# A minibinder on a DUF2288 domain-containing protein

The binder covers a patch of nonpolar side chains and exposed glycines, bordered by charged residues, on a DUF2288 domain-containing protein from Gammaproteobacteria. All structures and binding changes described here come from a model's prediction of each variant's interface, and none is measured.

Target sequence: MTEINSAGEPLSPADELRAKLVSDTARINWRELERFYAKGQVVLVSAELDLIETAAAVAQDDKQKVEAWIKSGELGGVMAETAQRWHDESYELWAVVVAPWVLVQDKSV

Starting binder, 73 residues: MSELVEMIRNKSEFTRTSFLLLFATIDVMDDDVKIELYEALEENRDDFIKLMDDNDLKKYEKFKEIVEKIRSR

Structure prediction before any mutation:
């Protein structure tokens, strides 16, 4: 189904993607994500980034943005010491799936 | 089995940002996942190497070295 903006036009593909990603974003316990972490599917997103914009760039195959964020250290894997701490604390994170990736962000509610 | 490995073996949509993220997360993967992932990429080398730029190819060669070290234990 295509949603319509206030001018009576269909939402752009980018606006539809953003709406879907917002809808798919959840607060989740790290222990629910550990099975994905063990399989190499978890990507940590810096608190400095907008999670939805980051997820959208991944979904749109925006190589330039994703590469820049990796080089700056704003995207990467979860260090084992961090994963252990999150396990011990039953830590909650923001998460959104852009298959096969689970993008997570340590940011307060 | 990792969804990454399944996507590679089924030749599902695997994008250029997928390689950037894969290479950014290699170091935190379990050794068994690293081995299986590398094997899947090599089994389908012709399909995936065309998605890799020069920097990706350098990281892929490093990944080969990592897997070889694991196997030599």

The binder's second helix lies across the target's Val43, Val58, Val66, Ile70 and Trp101. It begins beside the target's charged Asp61, Lys63 and Glu67 and ends near Gly40 and Gly77, while the first helix meets target Gln41 and Pro100. Each round mutates the incumbent, the best binder so far, and is compared with it.

## Round 1: E3I and T25V

E3I and T25V leave computed binding about level, so the starting design stays. Binder Ile3 rests against target Gln41 without the hydrogen bonds that Glu3 made. Binder Val25 reaches target Gly77, which threonine only grazed. The loss and gain may offset each other.

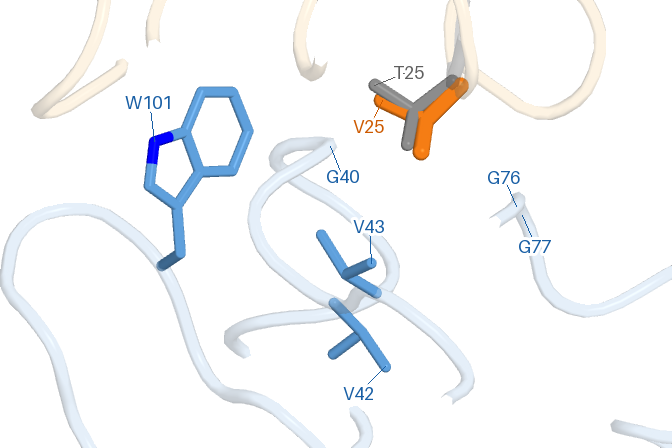
T25V near target Gly77 and Trp101, with the old side chain gray, the new one orange and target residues blue. Here and below, any dashes link polar atoms that lie close in one sampled model; the description keeps to bonds found in a majority of the models.

## Round 2: L21A and L22F

L21A with L22F is strongly disfavored by the calculation and is dropped. Binder Leu21 sat among target Val43, Val58, Val66 and Trp101, and its neighbor Leu22 also met that tryptophan. The variant cannot be placed reliably. Alanine may leave a cavity, or phenylalanine may crowd the interface.

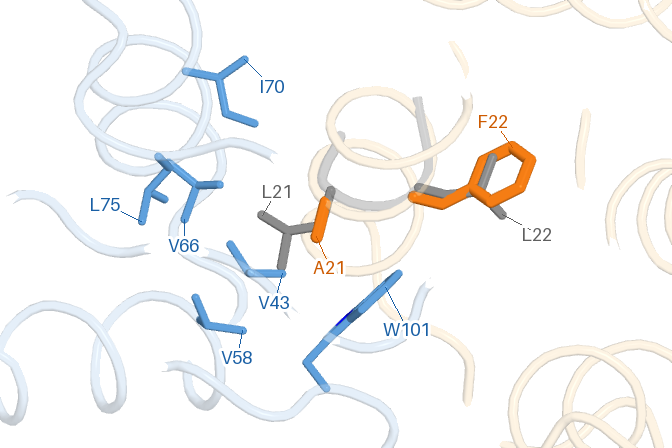
L21A and L22F with target Val43, Val58, Val66 and Trp101.

## Round 3: T15N and R16N

The predicted effect of T15N and R16N is neutral, and neither is kept. Binder Asn15 touches target Asp61 as threonine did, while Asn16 retains the backbone hydrogen bond to that aspartate and adds one from its side chain. This edge appears to tolerate different polar residues.

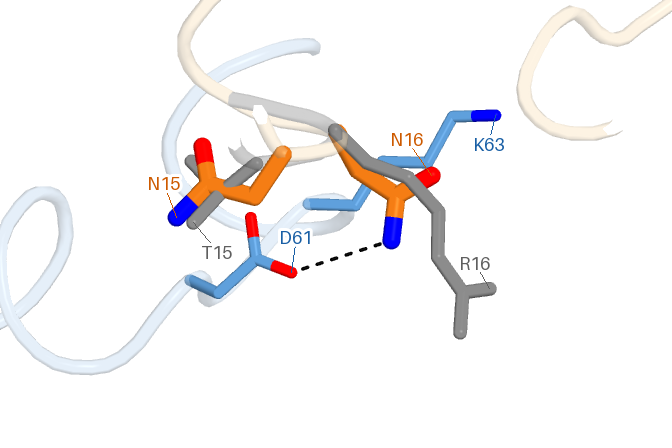
T15N and R16N beside target Asp61 and Lys63.

## Round 4: M1R and A24V

With M1R and A24V, the design is about as likely to bind, by the model, and the incumbent stands. The binder's first residue remains peripheral. Binder Val24 keeps alanine's contact with target Ile70 and extends to Gly76, but binder Ser2 loses its hydrogen bond to the target's Lys39 backbone.

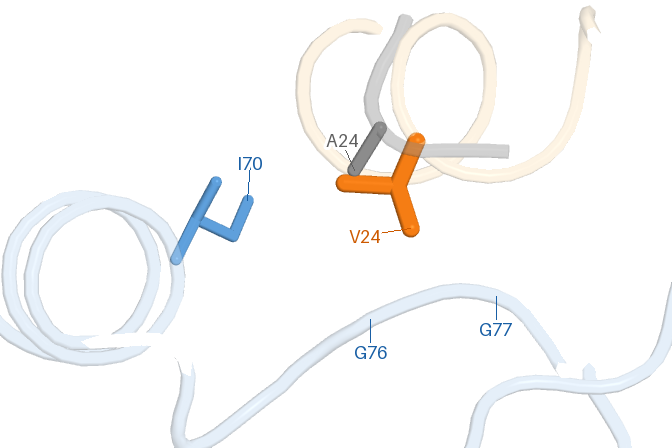
A24V with target Ile70, Gly76 and Gly77.

## Round 5: L22I and T25L

L22I and T25L improve the modelled interface, and both are carried forward. Binder Ile22 lies against target Trp101, as leucine did. Where binder Thr25 only skimmed the surface, Leu25 settles onto target Val43, Gly76, Gly77 and Trp101. A larger nonpolar side chain plausibly fills spare room here, although the mutations are not tested separately.

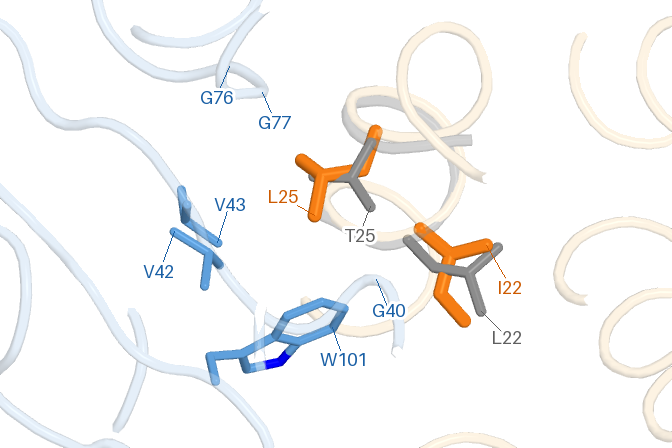
L22I and T25L with target Val43, Gly76, Gly77 and Trp101.

## Round 6: I22L, L25T and V28I

After I22L, L25T and V28I, computed binding goes down sharply, and the incumbent remains. Binder Leu22 hardly reaches target Trp101, and Thr25 trades leucine's broad packing for a hydrogen bond to the target's Gly40 backbone. Binder Ile28 gains target Tyr37 but loses Val78 and Met79. The new hydrogen bond seems a poor replacement for buried nonpolar surface.

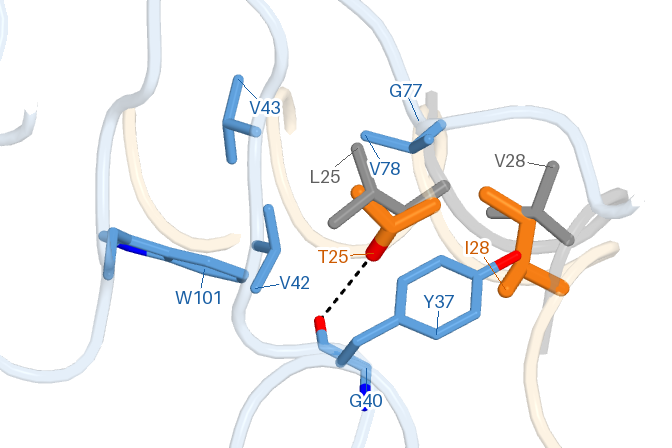
L25T and V28I among target Tyr37, Gly40, Gly77 and Trp101.

## Round 7: S18N and L20A

S18N and L20A have a large negative predicted effect and are discarded. Binder Leu20 spanned target Lys63, Val66 and Glu67, while binder Ser18 brushed target Trp101. Neither replacement holds a consistent contact, and the binder shifts position. Alanine may offer too little to locate the helix, though the asparagine could also contribute.

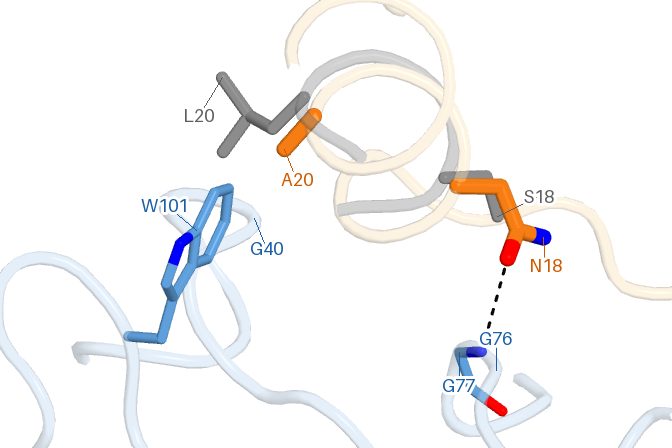
S18N and L20A, with the old binder laid onto the new pose, and target Gly40, Gly76, Gly77 and Trp101.

## Round 8: T15R, T17R and L25Y

T15R, T17R and L25Y make the design far less likely to bind, by the model, and none is retained. Both binder threonines hydrogen-bonded to target Asp61, and binder Leu25 occupied the nonpolar center. No dependable arrangement emerges for the variant. Arginine complements aspartate in charge, but any of these larger side chains may simply not fit.

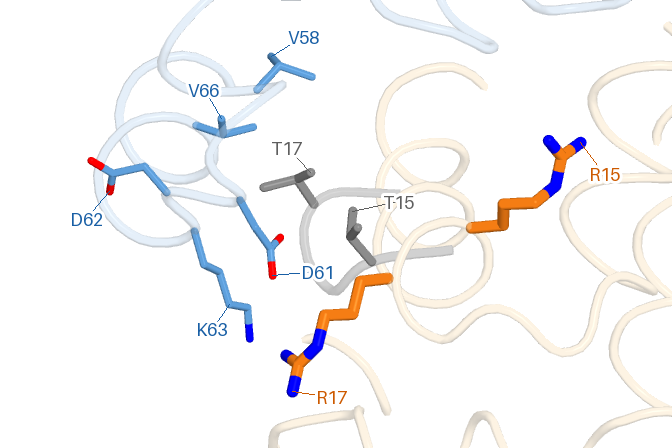
T15R and T17R, with the variant laid onto the earlier pose, near target Asp61, Lys63 and Val66.

## Round 9: L4M and V33Y

The calculation disfavors L4M with V33Y, leaving the incumbent in place. Binder Leu4 bridged target Gln41, Pro100 and Trp101, whereas methionine keeps only the tryptophan. Binder Tyr33 makes firmer contact with target Lys39 than valine did. Branched leucine may suit its niche better than flexible methionine.

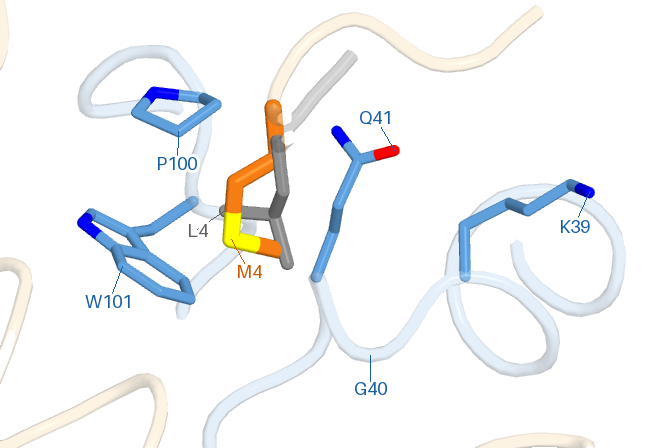
L4M beside target Gln41, Pro100 and Trp101.

## Round 10: E13R, T15S and N55D

Under E13R, T15S and N55D, the modelled interface holds steady, and the incumbent is unchanged. Binder Ser15 preserves threonine's hydrogen bond to target Asp61, as their shared hydroxyl would suggest. Binder position 13 stays disengaged, and Asp55 brings a negative charge near target Glu67 without evident net cost.

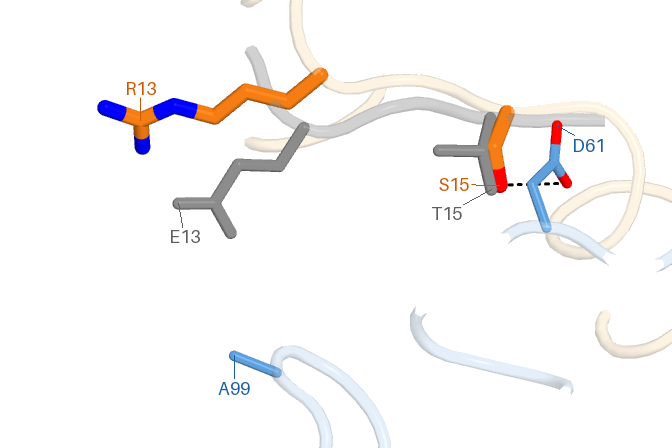
E13R and T15S with target Asp61 and Ala99.

## Round 11: R16S, A24L and V28N

Computed binding goes up with R16S, A24L and V28N, and this variant becomes the incumbent. Binder Ser16 adds a side-chain hydrogen bond to target Asp61, and binder Leu24 reaches beyond target Ile70 to Leu75 and Gly76. Binder Asn28 exchanges valine's packing along the target's Gly77 to Met79 for contact with Tyr37 and a hydrogen bond to the Val78 backbone. Fuller packing and better polar pairing may both help, but their shares cannot be separated.

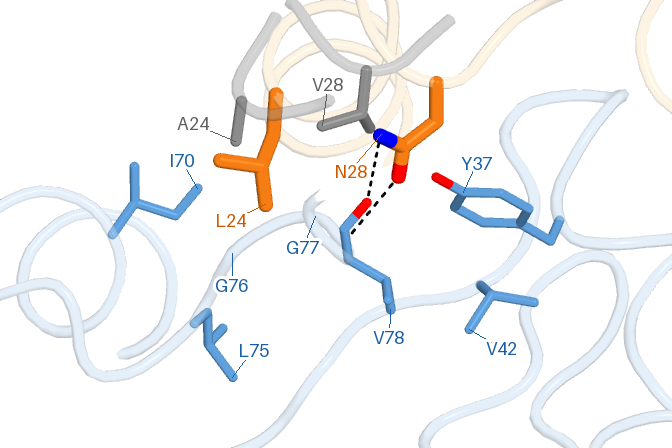
A24L and V28N with target Tyr37, Ile70, Leu75 and Val78.

## Round 12: M1G, S18E and L25M

With M1G, S18E and L25M, the modelled interface deteriorates, so all are set aside. Binder positions 1 and 18 remain marginal contacts. Binder Leu25 lay against target Gly40, Gln41, Val42 and Trp101, whereas methionine meets Gly40, Val43 and Gly77. Leaving the tryptophan may matter, as may the lost hydrogen bond from binder Thr15 to target Asp61.

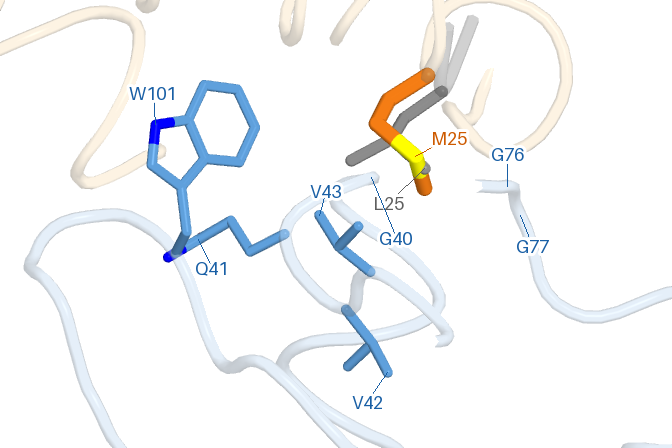
L25M among target Gly40, Val43, Gly77 and Trp101.

## Round 13: L20F, I22L and N28V

The predicted effect of L20F, I22L and N28V is negative, and the incumbent stays. Binder Phe20 meets the same target residues as leucine. Binder Leu22 draws back from target Trp101, and Val28 gives up both the contact with target Tyr37 and the hydrogen bond to the target's Val78 backbone. These losses offer a likelier explanation than the added ring.

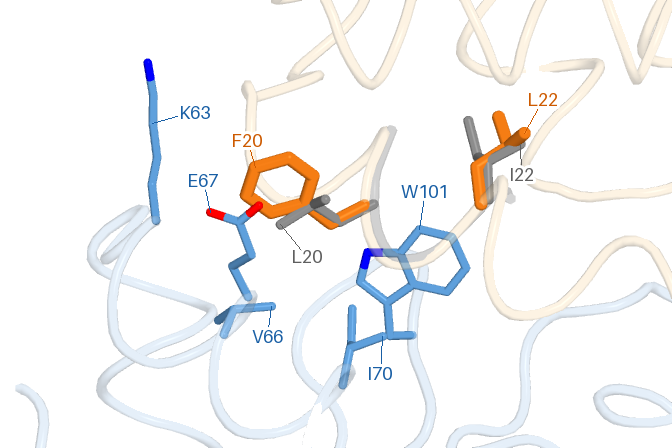
L20F and I22L with target Lys63, Val66, Glu67 and Trp101.

## Round 14: D30E and K59E

D30E with K59E is neither favored nor disfavored by the calculation, and the pair is not adopted. Binder Glu30 keeps the main-chain hydrogen bond with target Ala38 and adds packing against it. Binder position 59 makes no lasting contact with either charge.

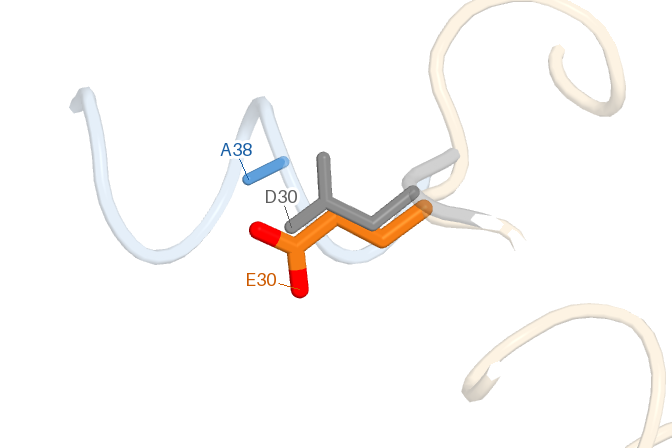
D30E beside target Ala38.

## Round 15: A40I and D56L

A40I and D56L lower computed binding and are left behind. Binder position 40 lies off the interface in both designs. Binder Leu56 cannot form the salt bridge that aspartate made with target Lys63, and binder Ser16 loses its hydrogen bonds to target Asp61. A weakened polar network is a plausible cause, though isoleucine could also disturb the binder's own packing.

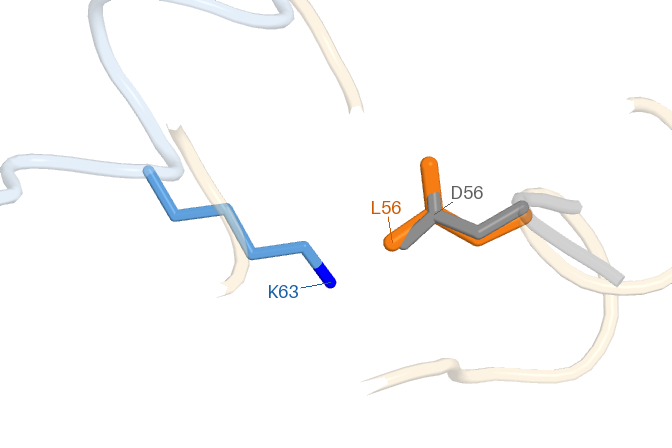
D56L beside target Lys63.

## Round 16: L20S and D30E

L20S and D30E make the design more likely to bind, by the model, and both are kept. Binder Ser20 replaces leucine's packing with hydrogen bonds to target Lys63 and Glu67. Binder Ser16 and Thr17 also gain hydrogen bonds to that lysine, although binder Asp53 loses its salt bridge to it. Binder Glu30 again leans on target Ala38.

Because D30E was neutral alongside K59E, serine is the likelier source of the gain. Its hydroxyl can pair with this charged edge in a way that leucine, alanine and phenylalanine cannot.

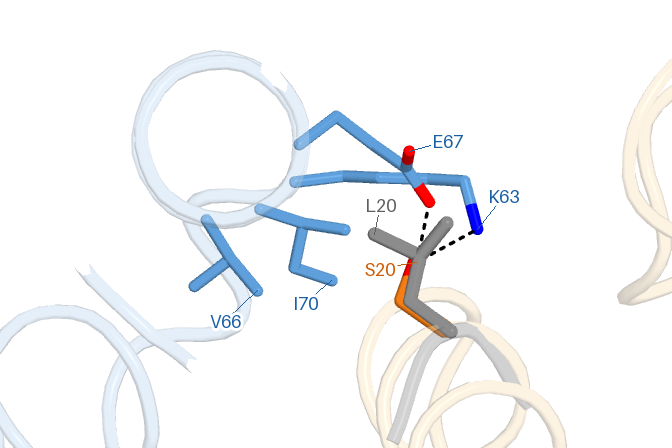
L20S with target Lys63, Val66, Glu67 and Ile70.

## The resulting design

The best design is that of round 16, carrying R16S, L20S, L22I, A24L, T25L, V28N and D30E. The calculation strongly favors it over the start, and its interface is predicted with confidence.

Final sequence: MSELVEMIRNKSEFTSTSFSLIFLLIDNMEDDVKIELYEALEENRDDFIKLMDDNDLKKYEKFKEIVEKIRSR

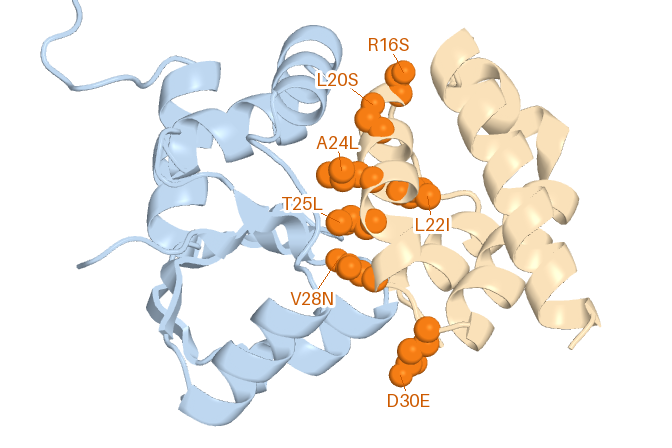
The whole final complex, with the target pale blue, the binder pale orange and side chains that differ from the start as orange spheres.

## What this target wants from a binder

The predictions favor a helix with a branched, nonpolar middle. Binder Leu21, Ile22 and Leu25 gather around target Trp101, joined by Leu4 from the binder's first helix, while binder Leu24 covers target Ile70 and Leu75.

At the charged edge, they favor small hydrogen-bonding side chains: binder Thr15 and Thr17 for target Asp61, and binder Ser16 and Ser20 for target Lys63, with Ser20 also reaching target Glu67. Binder Asp56 supplies a countercharge for the lysine. At the other end, the binder's Asn28 side chain and Glu30 main chain hydrogen-bond to exposed target backbone.

The cautions are inferences, since mutations were made in groups. The predictions disfavor variants with alanine at binder position 20 or 21, arginines at 15 and 17, methionine at 4, leucine at 56, or threonine, methionine or tyrosine in place of Leu25. Overall, they favor close-fitting aliphatic side chains over the target's nonpolar center and compact polar ones along its rim.